The target is a bacterial DUF3892 domain-containing protein.

Target sequence: MYLERERIVKVRRDNHGRIVEFMTDKGSVYDVEMAKEAITNDLITNAELYKGKDGLMHIKSLNDNTIYSSFDEMEEF

Starting nanobody, numbered sequentially: EVQLVESGGGLVQAGDSLRLSCTASGRTSRRDTVAWFRQAPGKEREFVSVISMFLGKGDYADSVRGRFSISADSAKNTVYLQMNSLKPEDTAVYYCAVIRKFSRYLSADEDDYDHWGQGTQVTVSS

The two are predicted to dock like this:
């Protein structure tokens, strides 16, 4: 059995505006490290990892032509 | 190192329910895939059910679908197999097993599993 891929639809931010959790269309909630692992394992359809200037991997949203495809535009939870 | 201990087996009548537990000792990971297999006397070991600890989602062999339910309690490092409407054909030694690696693929192949419990006997009489 293959697990179904999921789409991030909501984010939660800390007091500094940084995303600390993601929620998907299937109801899963991921902290940042779980989200990185999920993306690495092809579970998330609308995000990817990129290497920042600090040499570390970070998460960015992908435009998939759906409503609210950017993290900046997503509902918060 | 992980060690797996099954419990909850026993002798029951056809139609009864049992709940098996698989408790992991040592360090656990949300990356784990945990499965139940069973082996009846004179038969090969067969897949029963599997769960992703990461998503809490699982799958079942066709022979048990609709009767058995797999779930997890991550706080207790325990996976449960709720077995309802038991039949004499369900008589077997039940084993839990784990893959210590995340994957989108929930394997039914016993050869993919790295660590195994010692098993618990389930006997269903007519």
């Amino acid at each position: 059995m293959y697990l179904e891929r999921e789409r991030i639809v909501k984010v939660r931010r800390d007091n500094h505006g940084r995303i600390v959790e993601f929620m998907t269309d299937k109801g899963s909630v991921y902290d940042v490290e779980m989200a990185k692992e999920a993306i690495t394992n092809d579970l998330i359809t609308n995000a990817e990892l990129y290497k920042g200037k600090d040499g570390l991997m970070h998460i960015k949203s992908l435009n998939d032509n759906t409503i609210y495809s950017s993290f900046d535009e997503m509902e918060e939870f | 190192e992980v060690q797996l201990v099954e419990s909850g087996g026993g002798l029951v009548q056809a139609g009864d329910s049992l709940r098996l537990s698989c408790t992991a000792s040592g360090r656990t990971s949300r990356r784990d895939t945990v499965a139940w297999f069973r082996q009846a006397p004179g038969k090969e070991r067969e897949f029963v059910s599997v769960i992703s600890m990461f998503l809490g989602k699982g799958d079942y062999a066709d022979s048990v679908r609709g009767r058995f339910s797999i779930s997890a309690d991550s706080a207790k490092n325990t996976v449960y197999l709720q077995m309802n409407s038991l039949k004499p054909e369900d008589t077997a030694v039940y084993y839990c097993a784990v893959i210590r690696k995340f994957s989108r693929y929930l394997s039914a192949d016993e050869d993919d599993y790295d660590h195994w419990g010692q098993g618990t006997q389930v006997t269903v009489s007519s």

All structures and binding outcomes here are predicted by computation rather than measured.

Q: Binder R31 forms a salt bridge with target E37, G58 grazes target M1, and F102 rests on target N41 and L43. True or false: a variant with R31A, G58I and F102L would outperform the starting design, our baseline.

A: False, it is predicted to underperform badly. No reliable binding mode emerges, and the three swaps cannot be judged separately.

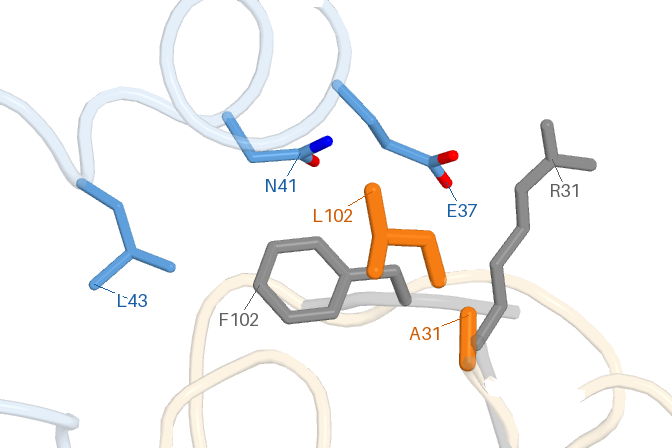
F102L and R31A overlaid on the baseline pose near target E37, N41 and L43, with old side chains gray, new ones orange and target residues blue. Dashes in these pictures mark polar contacts in a single prediction; the description keeps to bonds found in a majority of the models.

Q: Binder R104 pairs with target D42, hydrogen-bonds to the target's L3 backbone and touches its R5 and L43. Hypothetically, would R104W make binding worse or better?

A: Much worse, the prediction says, with no convincing complex. Tryptophan cannot form the salt bridge and may be too bulky.

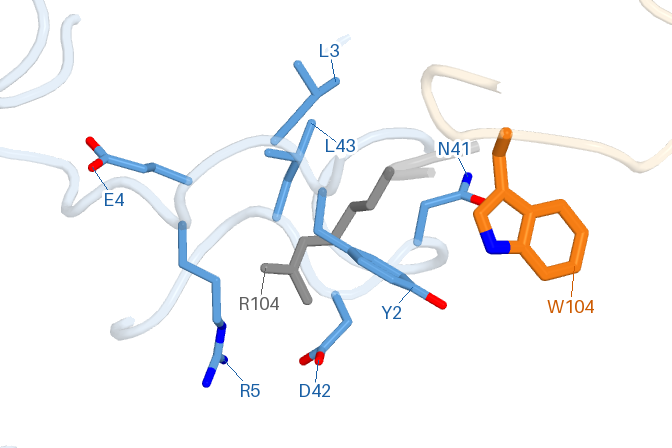
R104W overlaid on the baseline pose near target L3, R5 and D42.

Q: Binder Y105 lies against target M1 and Y2. Would Y105K make a stronger or a weaker candidate?

A: Neither; it is modelled as about equivalent and is not adopted. Lysine keeps only target Y2, while binder F102 gains target E37, so the ring seems dispensable here.

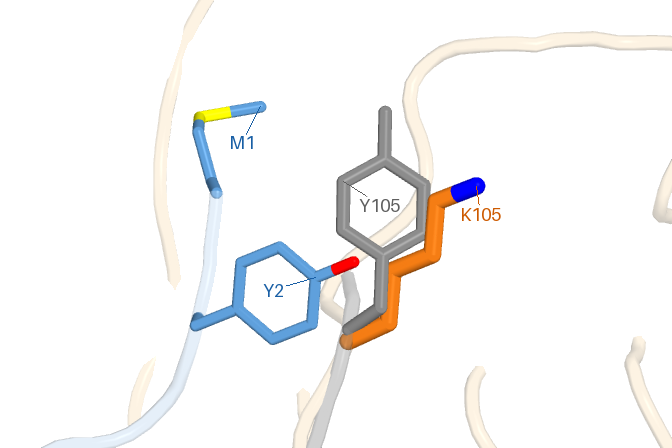
Y105K beside target M1 and Y2.

Q: Binder K57 skims target L3, E6 and K26, while binder R100 has no lasting contact. Would K57R with R100P be expected to raise or lower binding?

A: Raise it, by prediction, and this becomes the baseline. R57 forms a salt bridge with target E6 and hydrogen-bonds to target S28 and the K26 backbone. Arginine's longer reach and extra donors could explain the gain, though proline may also help by stiffening CDR3.

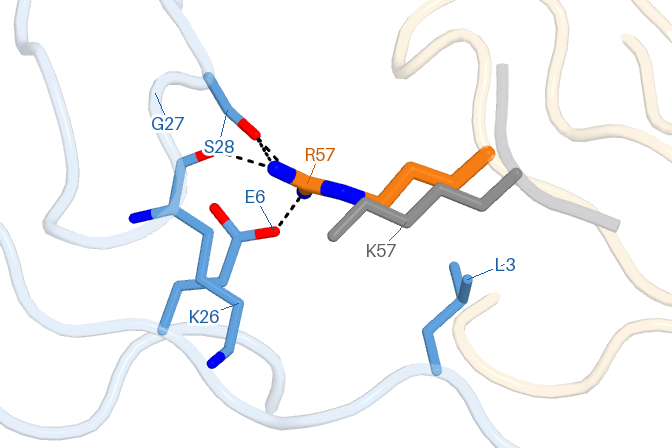
K57R near target E6, K26 and S28.

Q: Binder L55 leans on target Y30. Were the binder to carry L55H, how would it fare?

A: Far worse than the baseline, as modelled, with no dependable pose. In this setting, polar histidine may be a poor substitute for a greasy contact.

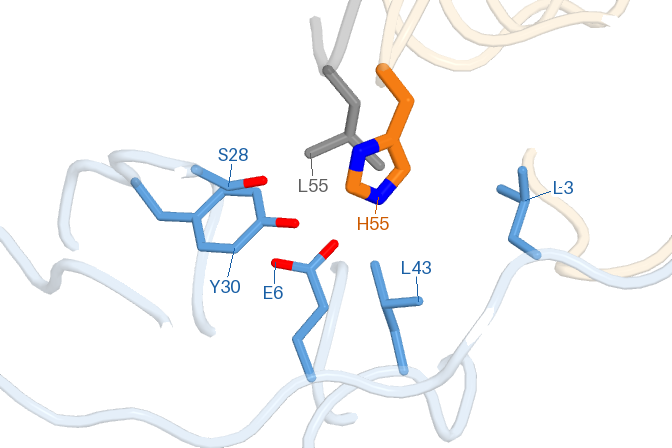
L55H near target L3, Y30 and L43.

Q: Binder Y105 still touches target M1 and Y2. After Y105M, does the nanobody bind more or less avidly?

A: Much less avidly, the model suggests. Methionine holds only target Y2. Binder F102 loses target M34, E37 and A38, while binder F54 and L55 gain contacts. Since lysine gives up target M1 harmlessly, this wider shift is the likelier cause.

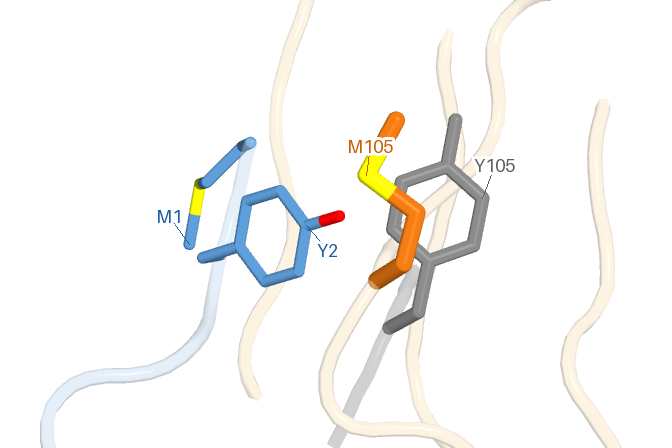
Y105M beside target M1 and Y2.

Q: Binder R31 touches target M34 and pairs with target E37. True or false: R31M would outperform the baseline.

A: False, it is predicted to underperform. Methionine still meets target E37, and binder F102 shifts from target M34 and A38 toward N41. The missing positive charge probably matters against this acidic helix.

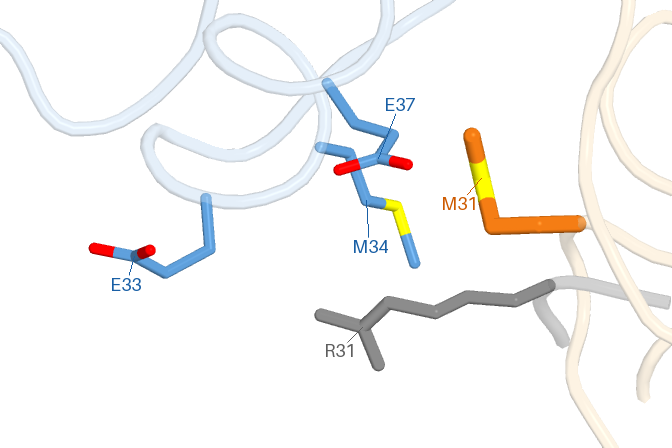
R31M near target E33, M34 and E37.

Q: Binder R57 engages target E6, K26 and S28, and binder F102 covers target M34, E37, A38 and L43. Would R57S with F102V make binding worse or better?

A: Far worse, by prediction, leaving no credible complex. Both shorter side chains probably fall short of their partners, but neither swap is isolated.

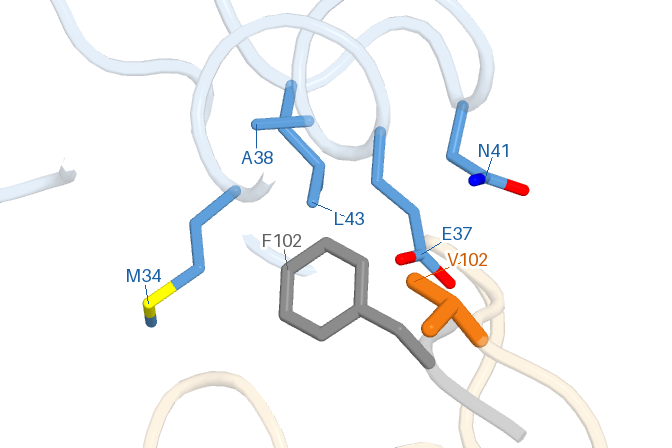
F102V near target M34, E37, A38 and L43.

Q: Binder I99 makes no consistent contact with the target. Would I99T give a stronger or a weaker candidate?

A: Stronger, as computed, and it becomes the baseline. Threonine also stays off the target, although binder R104 now reaches target Y2. The contacts do not clearly explain the gain.

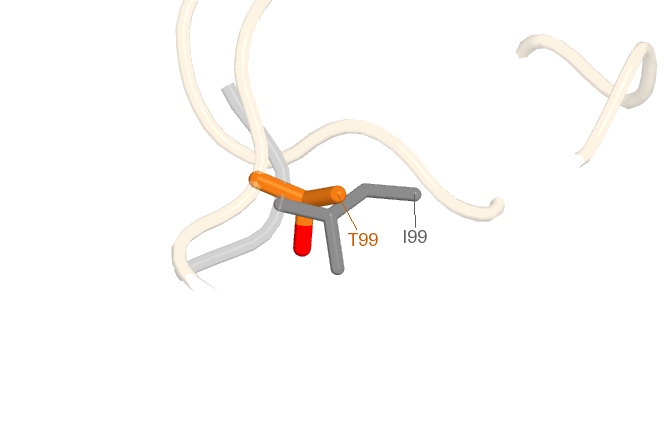
I99T, with no target residue near enough to draw.

Q: Binder L55 touches target Y30, R57 bonds with target E4 and E6, and Y105 meets target M1 and Y2. Would L55F, R57K and Y105K together raise or lower binding?

A: Lower it sharply, the prediction indicates, with no trustworthy pose. Y105K is neutral in an earlier setting, so suspicion falls on the bulkier F55 or the shorter K57.

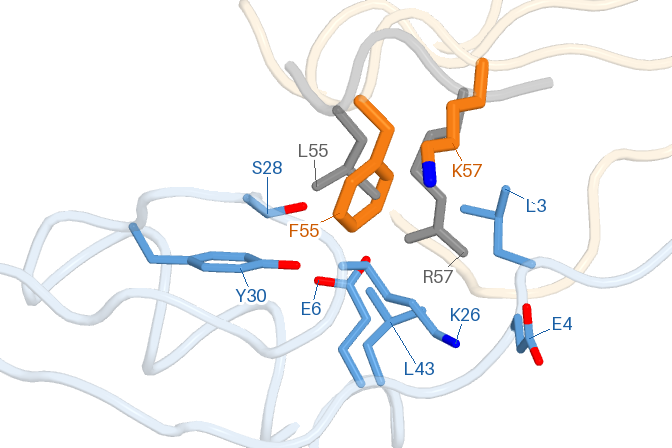
L55F and R57K near target E4, E6 and Y30.

Q: Binder S52 has no stable contact, L55 rests on target Y30, and Y105 on target M1 and Y2. How would a variant carrying S52V, L55H and Y105M fare?

A: Better, as predicted, and all three enter the baseline. V52 grazes target L3, H55 lightly brushes target Y30 and its surroundings, M105 holds target Y2, and binder R57 gains target L3. L55H and Y105M each hurt alone earlier, so context seems to matter, perhaps through V52 or T99 shaping the loops.

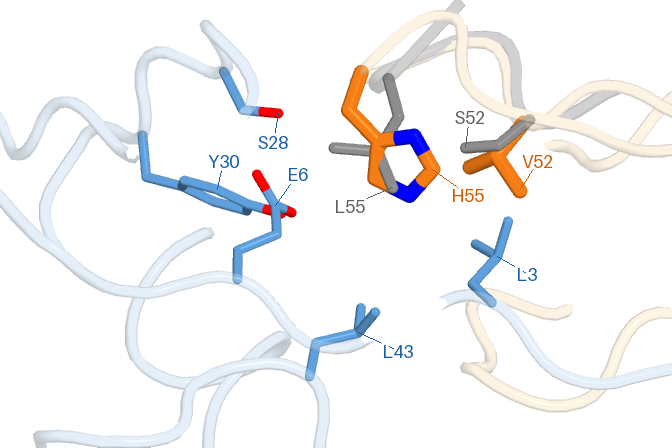
L55H and S52V near target L3, Y30 and L43.

Q: Binder M105 touches target Y2. After M105Y, does the nanobody bind more or less avidly?

A: Apparently neither; predicted binding is about unchanged, and M105 stays. Tyrosine regains target M1, which again suggests that this contact adds little.

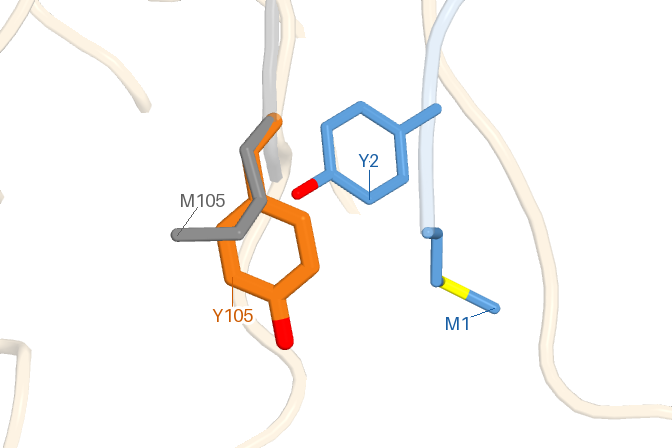
M105Y beside target M1 and Y2.

Q: Binder V52 grazes target L3, while binder R57 engages target L3, E4, E6 and K26. True or false: V52P with R57I would outperform the baseline.

A: False, it is expected to fall far behind, and no clear pose forms. Isoleucine cannot pair with target E6 and proline may distort CDR2; either could be responsible.

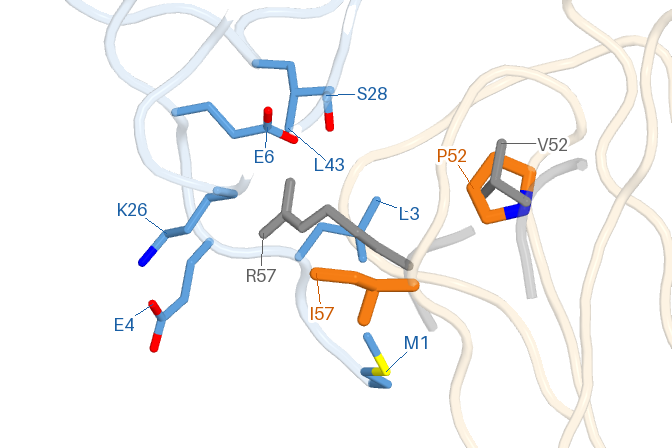
R57I and V52P near target L3, E4, E6 and K26.

Q: Binder R104 pairs with target D42 and lies along target Y2, L3, R5 and L43. Would R104I make binding worse or better?

A: Much worse, as modelled. Isoleucine preserves the packing and the main-chain bond to target L3, but loses the salt bridge and the side-chain hydrogen bond to that backbone. Arginine's polar tip therefore looks decisive.

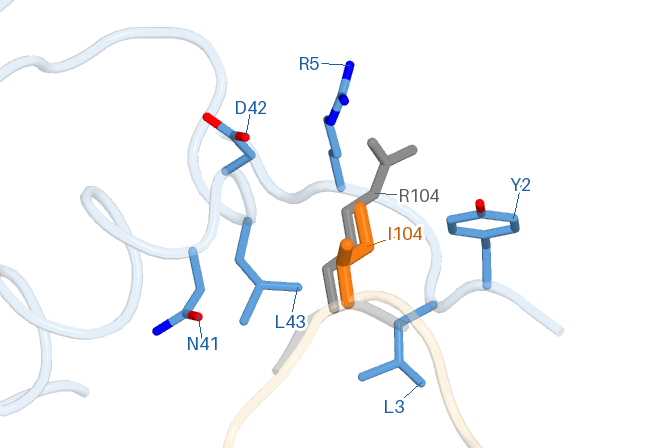
R104I near target L3, D42 and L43.

Q: Binder R31 pairs with target E33 and E37, and binder F54 sits against target Y30 and M34. Would R31W with F54L make a stronger or a weaker candidate?

A: Far weaker, by prediction, with no reliable placement. The lost charge echoes R31M, and losing the ring at 54 may add to the cost.

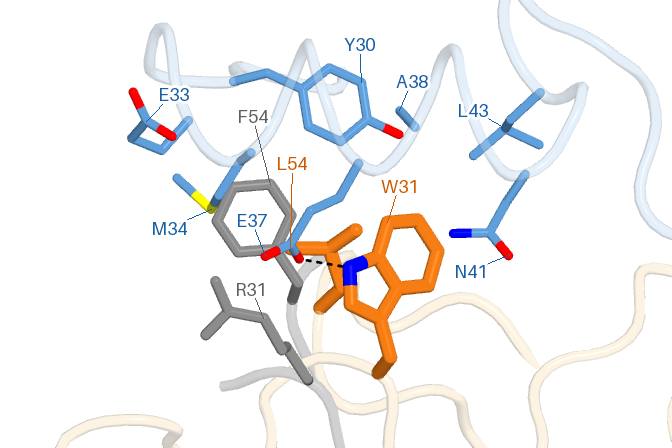
R31W and F54L near target Y30, E33, M34 and E37.

Q: Binder R30 forms salt bridges with target D31 and E33, V52 grazes target L3, and M105 touches target Y2. Would R30S, V52S and M105Y together raise or lower binding?

A: Lower it greatly, the model suggests. Neither serine holds the target, and binder R57 loses target L3 and E4, though Y105 regains target M1 and H55 hydrogen-bonds to target Y30. M105Y alone is neutral, which points to the lost salt bridges, the lost valine or both.

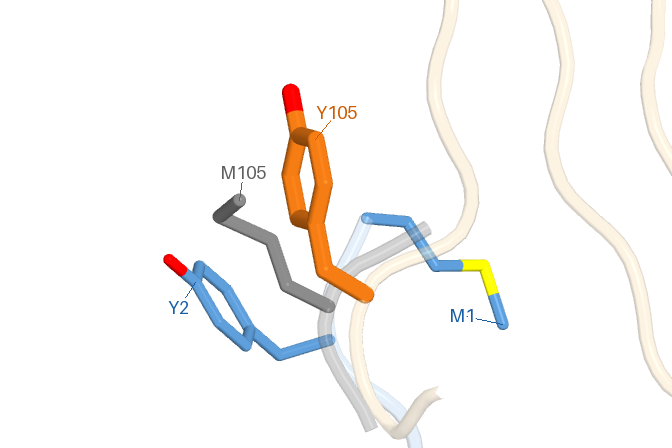
M105Y next to target M1 and Y2.

Q: Binder F54 touches target Y30 and M34, R104 pairs with target D42, and L106 meets target L3 and the M1 backbone. How would a variant with F54Y, R104E and L106S fare?

A: Far worse, as computed, without a convincing complex. Glutamate probably repels target D42, while the other swaps bring hydroxyls to greasy contacts.

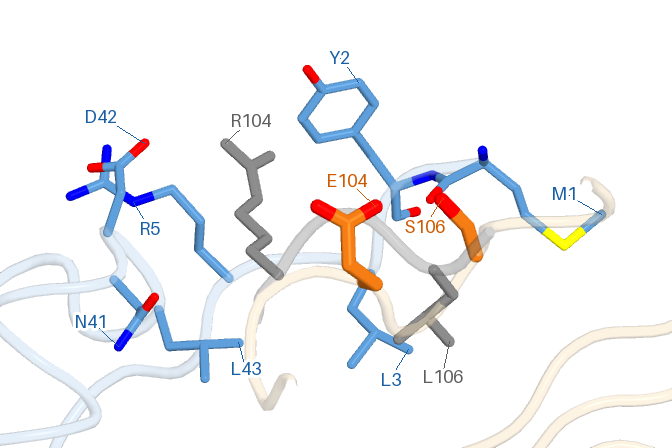
R104E and L106S overlaid on the baseline pose near target M1, L3 and D42.

Q: Binder F102 covers target M34, E37 and A38, and binder L106 rests on target L3. After F102W with L106Q, is binding more or less avid?

A: Much less avid, the prediction says, and the pose is uncertain. Tryptophan may crowd the helix, or glutamine may suit the nonpolar target L3 poorly.

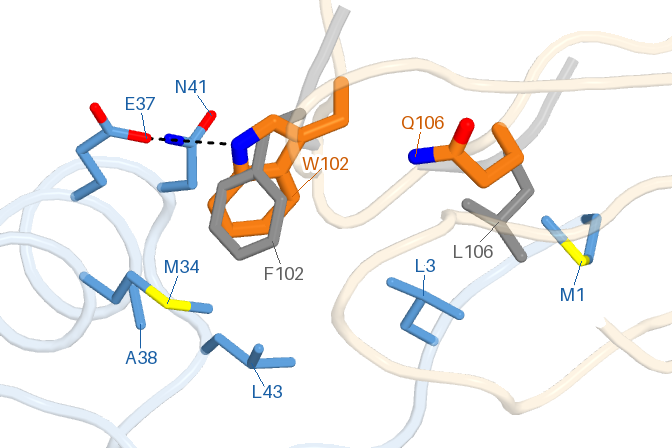
F102W and L106Q near target L3, M34, E37 and A38.

Q: Binder H55 only brushes target L3, E6, S28, Y30 and L43. True or false: H55Q would outperform the baseline.

A: False, it is predicted to underperform heavily, with no settled pose. Such light contacts do not explain the drop, though flexible glutamine may fit this space less well than histidine or leucine.

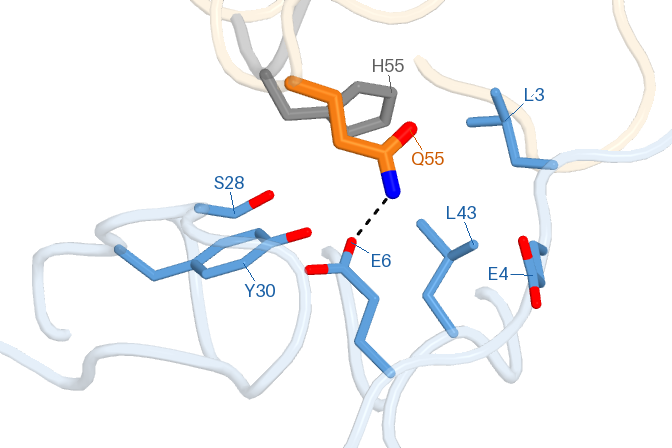
H55Q near target L3, E6, S28 and Y30.

The best design carries S52V, L55H, K57R, I99T, R100P and Y105M, and is predicted to bind far better than the start.

Final sequence: EVQLVESGGGLVQAGDSLRLSCTASGRTSRRDTVAWFRQAPGKEREFVSVIVMFHGRGDYADSVRGRFSISADSAKNTVYLQMNSLKPEDTAVYYCAVTPKFSRMLSADEDDYDHWGQGTQVTVSS

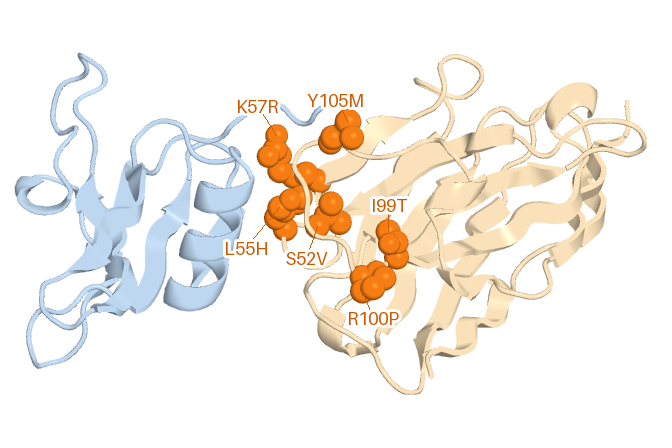
The final complex, with the target pale blue, the binder pale orange and side chains that differ from the start as orange spheres.

The predictions favor arginines facing the target's acidic residues: binder R104 at target D42, binder R57 at target E6, and binder R30 and R31 along target D31, E33 and E37. Single swaps support this most directly at 104 and 31, where packing without charge is not enough.

They also favor keeping the nonpolar contacts: binder F54 on target Y30 and M34, binder F102 on the target helix, and binder L106 on target L3, although these are only ever changed alongside other swaps. The backbone at binder positions 104 and 106 pairs with the target's N-terminal stretch.

Binder positions 55 and 105 depend on context, with H55 favored only in designs that also have V52 and T99. Threonine at 99 appears to help without touching the target. The swaps to avoid are those that neutralize or reverse the arginines, resize F102, make L106 polar or put glutamine at 55.